Client: My target is the Holliday junction branch migration subunit RuvA, from the Bacteroidota/Chlorobiota group: MIAYLTGKILEKKPTEVVVETNSVGFSIFMSMKTFEKLPPVGEIISLHTELIVREDSLTLYGFFTKSEKEMFILLTSVNGIGPKSAVTILSSIDSNELIEIISTSNSSLLQKFPGIGKKTAERIILELRDKVLKDSILELSIEGKIKTFNKNEAIEALVILGYNRVSSEKIISQILTQNSEMSTEDIIKIALSKLMK

My starting binder is this nanobody, numbered sequentially along its chain: EVQLVESGGGLVQAGGSLRLSCAASGSIESILYMGWYRQAPGKQRVVVASISSFGRPRYSNSVKGRFTISRDNAKNTVYLQMNSLKPEDTAVYYCWLRESLYTDYWGQGTQVTVSS

The two are predicted to dock like this:
Amino acid sequence: MIAYLTGKILEKKPTEVVVETNSVGFSIFMSMKTFEKLPPVGEIISLHTELIVREDSLTLYGFFTKSEKEMFILLTSVNGIGPKSAVTILSSIDSNELIEIISTSNSSLLQKFPGIGKKTAERIILELRDKVLKDSILELSIEGKIKTFNKNEAIEALVILGYNRVSSEKIISQILTQNSEMSTEDIIKIALSKLMK
Amino acid sequence: EVQLVESGGGLVQAGGSLRLSCAASGSIESILYMGWYRQAPGKQRVVVASISSFGRPRYSNSVKGRFTISRDNAKNTVYLQMNSLKPEDTAVYYCWLRESLYTDYWGQGTQVTVSS
């Protein structure tokens, strides 16, 4: 709805600013990292924005880059991550670095962020890894032992989702026999379809 | 707008080597990935290699072990070192840059021809 704002900063308080555009003042929430980089009150700023609509509230979030906004939207789409949690994560890490962590299935590093436990970290990887990669990149192998890493991460993700480890490993091994170049998300998607039958 | 300029293509004998370069210029907000695609005559454009903003490379199986992708962040330039070239590597090679999850830019392409 409100995708972008350009206007004058009228008020600043951590981590909320009022930006005026054509005599309309917008309250915009942001990461502390973004807030600390804002110019002084009275200066013009341009922000990518996302409106979060709840039954009892409308809240506008602001970002310096499209990539940061896109990552906010993806994070908030994951069960267990609300807008405040997503902003907290983005205050701790650049969106590009977070994309790298997700794309490499680094669950242990995700768990270092406030409010992200093992289950949430595996959910983030399961739901978002392919979304942060272009479909054509999913056809590629990371140099090294990526196939072994993807197998193990897929097994752990299924176990965290409540499936039996032995059954998960057996099915994932069968899938990898058919196509050894699969991403973690592709392995999990196919395994889930087989397990849910 | 982001502009991508490839260089380094040409004719080479099988077993030879080439190094492709691609420089990005213009208003670049961020770079998630840079990489190379190729299109052989009569074929679809396919991904060859990519490299993340933190330097993690990925390769198609057909080029793994023979090609090396690298980047120079200071120059916003990506390189593809192509070794042990085969006739089936003959294609137009396109530089690719992903600025955000939904914003891609493409170069004009550079011809690579590998003779037997």

Where does it sit?

Consultant: CDR1 and CDR2 meet the target helix carrying N96, I99 and E100. CDR2 and the framework lie along the target's stretch from S136 to E143, while CDR3 reaches its E70, L74, V132 and K134. All structures and binding outcomes here are computed predictions, with nothing measured.

Client: The first trial pairs S30N with R56T. Binder S30 grazes target S67 and N96, while R56 forms a salt bridge with E100 and rests against T104 and I142. Tell me if the pair compromises binding.

Consultant: It doesn't; it is predicted to strengthen it. N30 and the backbone of binder I31 now hydrogen-bond to target N96, and T56 hydrogen-bonds to E100. Asparagine's longer reach may help, but the mutations share the credit. Both carry forward into the running best.

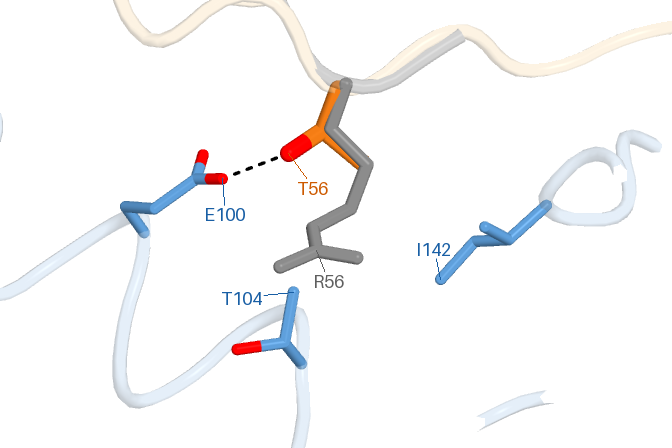
R56T near target E100, T104 and I142, with the old side chain gray, the new one orange and target residues blue. In every panel, a dashed line is a polar contact in that particular model; the text follows the consensus of the predictions, so the two can differ.

Client: Next come R58K and S100K. Binder R58 hydrogen-bonds to the target's S103 backbone and lies along L140 to I142; binder S100 hydrogen-bonds to E70 beside K66 and S67. Is this variant predicted to be the better binder?

Consultant: No, predicted far worse, with no reliable placement on the target. Lysine may fail to reproduce arginine's contacts, or K100 may be repelled by target K66. We keep the running best.

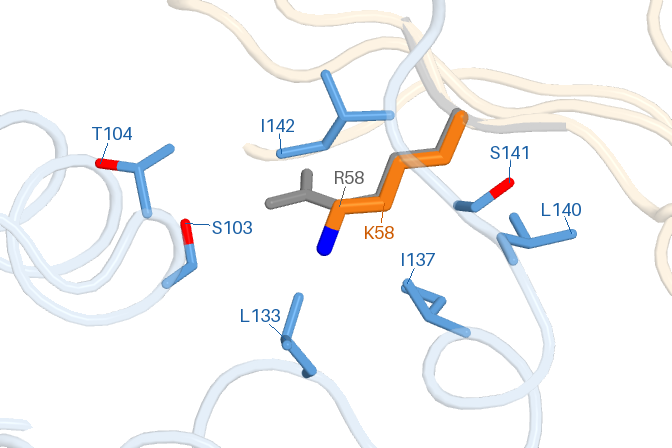
Overlay of R58K near target S103, L140, S141 and I142.

Client: Consider E29S, N30T and P57L. Binder E29 contacts target T65 and the K66 backbone, N30 bonds to N96, and P57 brushes S141 to E143. Do they improve recognition?

Consultant: No, predicted recognition worsens sharply, and no dependable complex emerges. Shorter side chains could miss their partners, and losing proline could loosen CDR2, but the effects are inseparable.

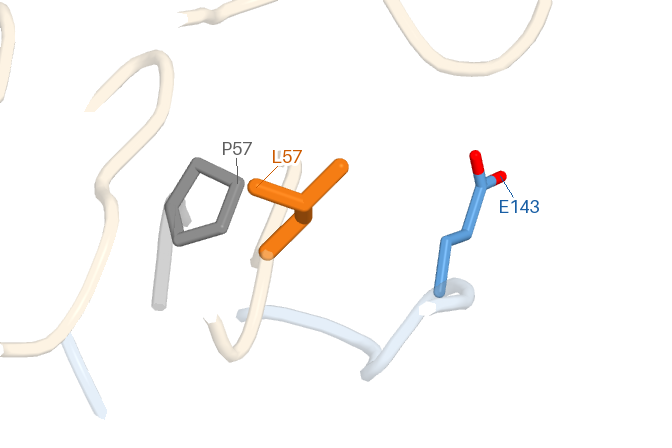
P57L beside target E143.

Client: Now E29R, at the same position, with L101I. Binder L101 nestles against target E70, L74 and V132, its backbone bonding to E70. How does this stack up against the running best?

Consultant: Far behind it in predicted binding, without a trustworthy pose. Arginine brings positive charge near target K66, and isoleucine branches closer to the backbone than leucine. Either might spoil the fit.

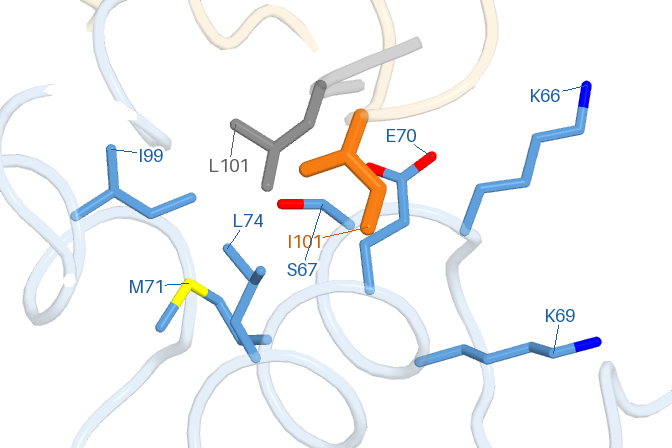
Overlay of L101I near target E70, M71 and L74.

Client: For my report, what is the expected effect of R58F alone, replacing the arginine that contacts target S103 and L140 to I142?

Consultant: It is expected to diminish binding greatly, and the binder finds no convincing position. Phenylalanine cannot supply arginine's side-chain hydrogen bond, which may matter in this arrangement of the loop.

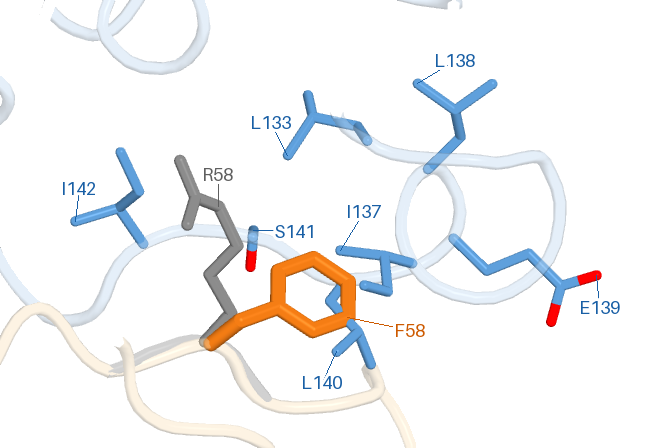
Overlay of R58F near target L133, L138 and L140.

Client: Binder S52 hydrogen-bonds to target E100, and Y102 leans on E70 and K134. Might S52R with Y102K make a weaker binder?

Consultant: Yes, a much weaker one by prediction, with no well-defined pose. Positive charges near glutamates look attractive, but arginine may be too large for serine's place, and K102 could be repelled by target K134.

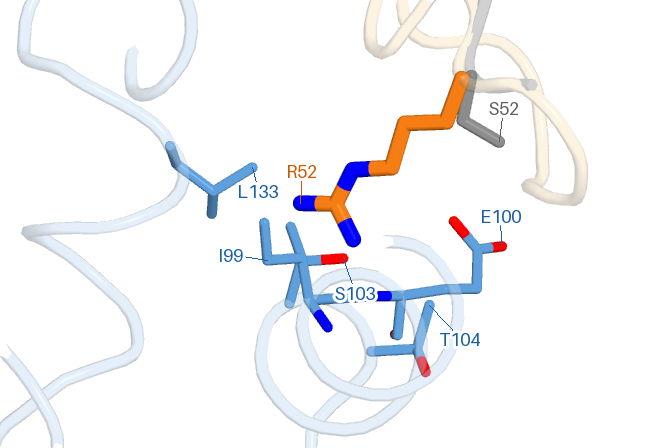
Overlay of S52R near target I99, E100 and S103.

Client: F54A removes a binder ring lying across target N96, E97 and E100. Tell me if it compromises binding.

Consultant: No, predicted binding is essentially intact. A54 touches only E100, so the ring apparently adds little on this polar surface. With no clear gain, F54 stays.

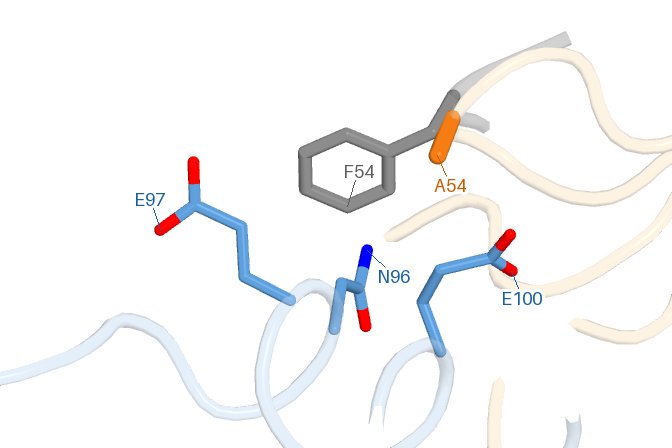
F54A beside target N96, E97 and E100.

Client: Binder Y33 rests against target I137. Is the Y33F variant predicted to be the better binder?

Consultant: Yes, predicted better. F33 keeps I137 and adds L133. Binder R98 gains a hydrogen bond to the L133 backbone and L101 reaches I99, although E29's contacts and I31's hydrogen bond disappear. Dropping the hydroxyl probably suits these hydrophobic neighbours. Y33F joins the running best.

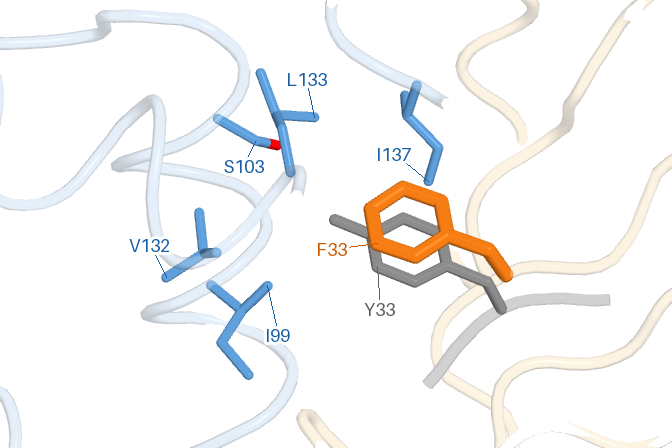
Y33F among target I99, L133 and I137.

Client: Take L32Y, R58F and Y59D together. Binder L32 touches target N96 and I99, R58 still contacts S103 and L140 to I142, and Y59 pairs backbone to backbone with S141. Do they improve recognition?

Consultant: Yes, predicted recognition improves greatly, and the pose shifts. Y32 adds target S95, F58 settles among S103, L133 and L138 to L140, and D59's backbone pairs with E139. I31 regains its bond to N96, while framework Y37 trades target S136 for K134. All three mutations carry forward.

Client: Why does R58F fare differently this time?

Consultant: Its surroundings now include F33, Y32 and D59. The shifted arrangement plausibly gives the ring a nest of target leucines that pays for the lost hydrogen bond, but no single mutation can claim the gain.

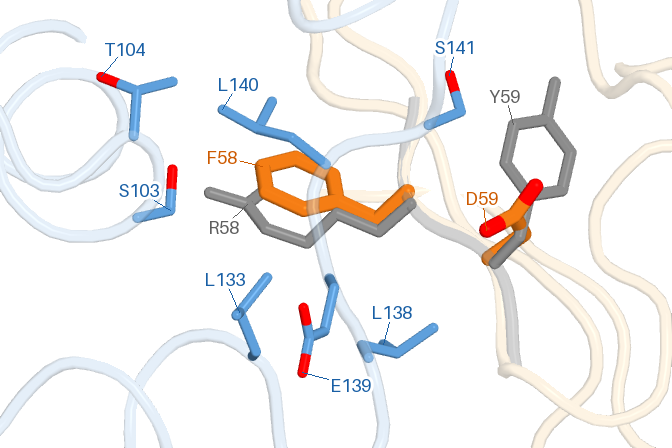
Overlay of R58F and Y59D near target L133, L138, E139 and L140.

Client: Binder F54 now touches target S173 as well as N96, E97 and E100. How does F54L stack up against the running best?

Consultant: Roughly level in predicted binding. L54 keeps E100 and S173, and I31's bond to N96 is lost at no evident cost. As with alanine, the ring seems dispensable. The running best is unchanged.

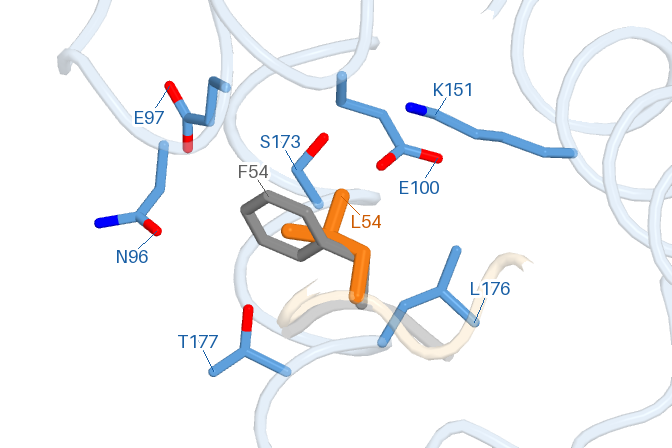
F54L near target N96, E97, E100 and S173.

Client: Suppose F54L comes with T56Y and D59T. Binder T56 hydrogen-bonds to target E100, while D59 pairs with the E139 backbone and touches S141. What is the expected effect?

Consultant: Expected to diminish binding substantially. The pose moves, Y56 lies against E100 and T104 without the hydrogen bond, and T59 only grazes L140. Since F54L alone is tolerated, suspicion falls on the other two mutations.

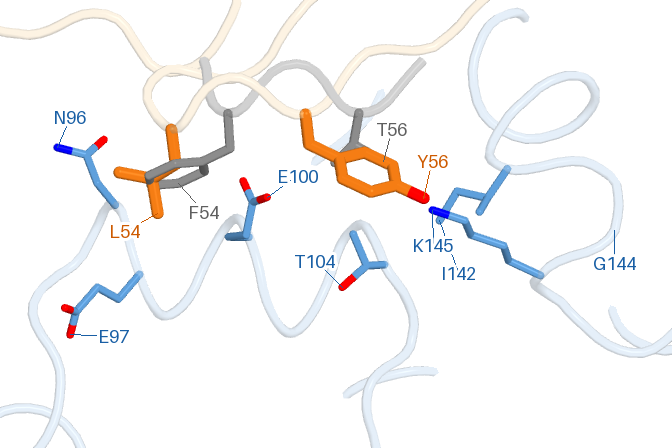
F54L and T56Y near target E97, E100 and T104.

Client: Next are P57F, F58M and D59P. Binder P57 bonds through its backbone to target S141 and touches E143 and G144, F58 sits among the leucines, and D59 pairs with E139. Is this a weaker binder?

Consultant: Yes, predicted far weaker. F57 and P59 make no lasting contact, and M58 keeps only L133. Proline at 59 has no backbone NH to donate, which could help undo the pairing with the target loop.

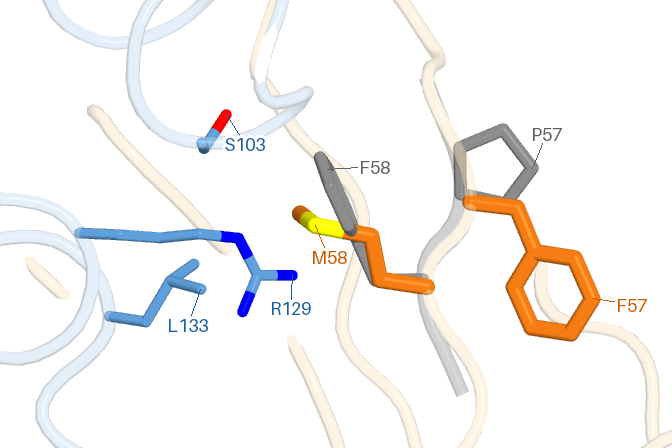
Overlay of F58M and P57F with target S103, R129 and L133.

Client: S52D alone replaces the binder serine that bonds to target E100. Tell me if it compromises binding.

Consultant: Yes, predicted binding is badly compromised, leaving no credible pose. The likely cause is that a hydrogen-bond donor becomes a negative charge facing another negative charge.

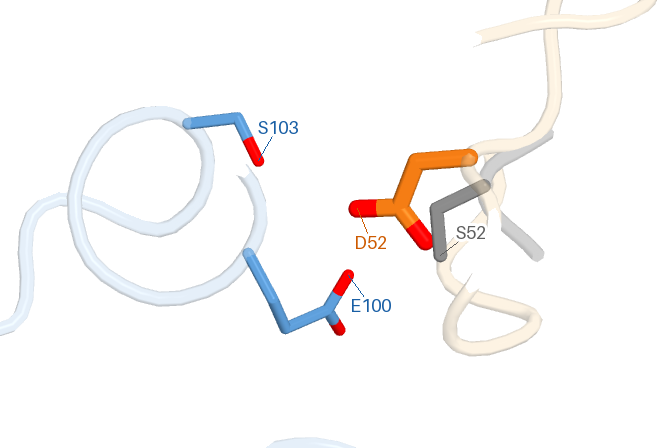
Overlay of S52D near target E100 and S103.

Client: Now N30D, S53T and L101N. Binder N30 and S53 both hydrogen-bond to target N96, and L101 contacts E70, L74 and V132. Is this variant predicted to be better?

Consultant: No, predicted far worse, and its placement is uncertain. D30 loses a donor, T53 adds bulk, and N101 puts a polar group against hydrophobic residues. Any of them could be responsible.

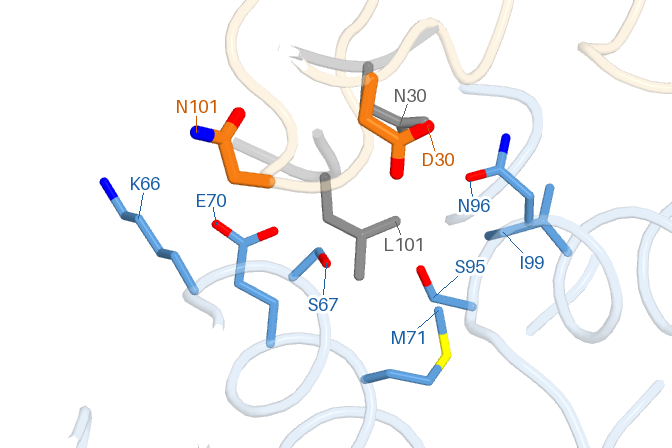
Overlay of L101N and N30D near target E70, M71 and N96.

Client: Binder S50 only skims target L133 and L138, and S52 bonds to E100. Does S50F with S52R improve recognition?

Consultant: No, predicted recognition worsens markedly. The binder shifts, and F50 still hardly reaches L133. R52 hydrogen-bonds to S103 and lies against E100 and T104, but framework Y37 and V47 lose target K134 and D135. The added bulk may displace the binder, so new contacts come at the expense of others.

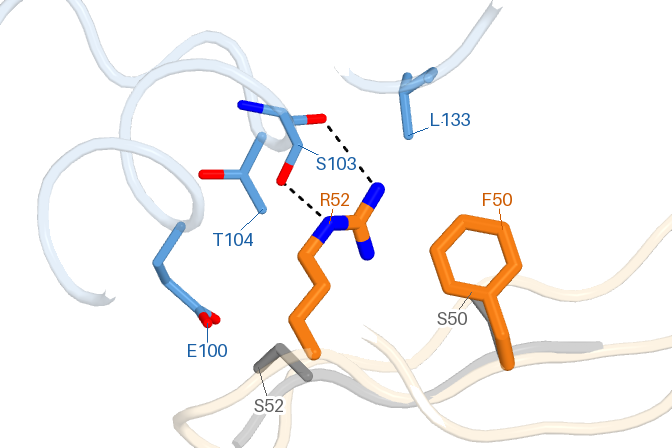
Overlay of S52R and S50F near target E100, S103 and L133.

Client: Binder F33 now sits against target I99 and L133. How does F33V stack up against the running best?

Consultant: Far behind it, by prediction. V33 holds no consistent contact, binder L101 loses target V132, and D104 loses its packing against K134. Taken with Y33F, this suggests the position needs a ring's reach as well as hydrophobicity.

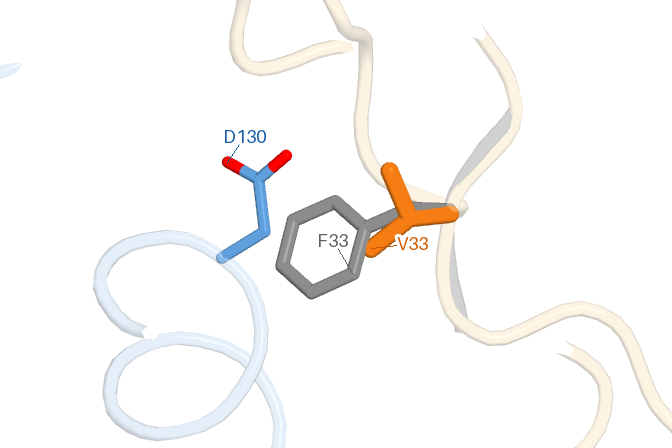
Overlay of F33V with target D130.

Client: What is the expected effect of T56S, P57T and D59Y? The original binder residues hydrogen-bond to target E100, S141 and E139, respectively.

Consultant: Expected to diminish binding severely. S56 keeps its bond to E100, but the pose shifts, T57 and Y59 disengage, and binder G55 loses its backbone bond to target K147. Tyrosine is the starting residue at 59, so its suitability may depend on its neighbours. The lost backbone pairing is the likeliest explanation.

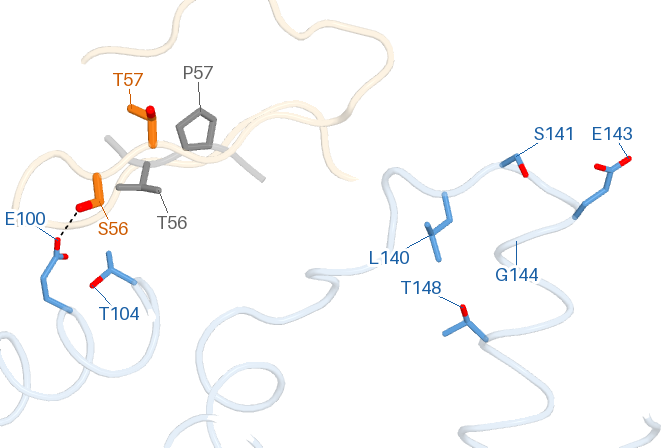
P57T and T56S near target E100, S141 and E143.

Client: Might S50A with S52M make a weaker binder? Again, binder S50 skims the target leucines and S52 bonds to E100.

Consultant: Yes, predicted much weaker. A50 makes only glancing contacts, and M52 lies against I99, E100 and S103 without serine's hydrogen bond. The pose shifts, and binder F33 trades I99 for I137. Losing a small polar anchor may be the cause, though S50A could contribute.

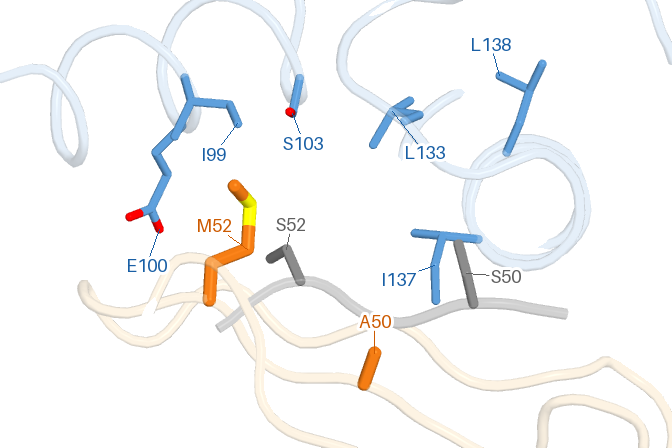
S52M and S50A near target I99, E100, S103 and L133.

Client: Which design comes out best overall?

Consultant: The one carrying S30N, L32Y, Y33F, R56T, R58F and Y59D. It is predicted to bind far better than the start, with a confidently modelled interface. Its sequence is: EVQLVESGGGLVQAGGSLRLSCAASGSIENIYFMGWYRQAPGKQRVVVASISSFGTPFDSNSVKGRFTISRDNAKNTVYLQMNSLKPEDTAVYYCWLRESLYTDYWGQGTQVTVSS

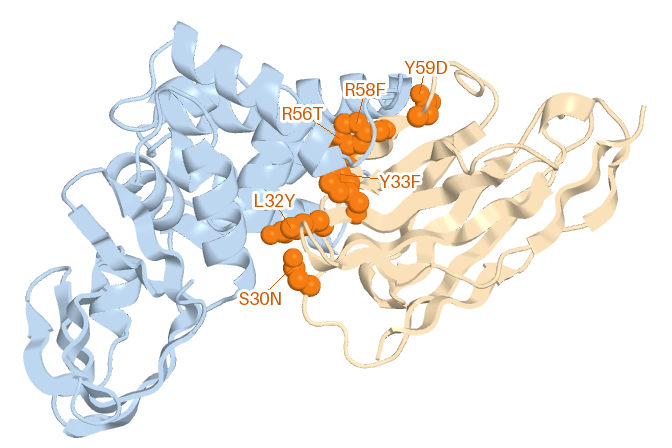
The final complex, with the target pale blue, the binder pale orange and side chains that differ from the start as orange spheres.

Client: So what does this target want from a binder?

Consultant: The predictions favor a hydrophobic centre with polar anchors around it. Binder F33 covers target I99 and L133, with Y32 alongside, and F58 meets L133, L138 and L140, though it is favored only in the company of F33, Y32 and D59. Small neutral hydroxyls at binder 52 and 56 suit target E100, while N30 and S53 engage N96. Binder P57 and D59 hold the target loop through backbone bonds to S141 and E139. In CDR3, L101 covers target L74 and V132 and D104 pairs with K134, although neither is changed in isolation.

Binder position 54 tolerates smaller side chains. The predictions argue against shrinking 33, placing an acid at 52 and, less certainly, adding bulk there or disturbing the backbone pairing from 57 to 59.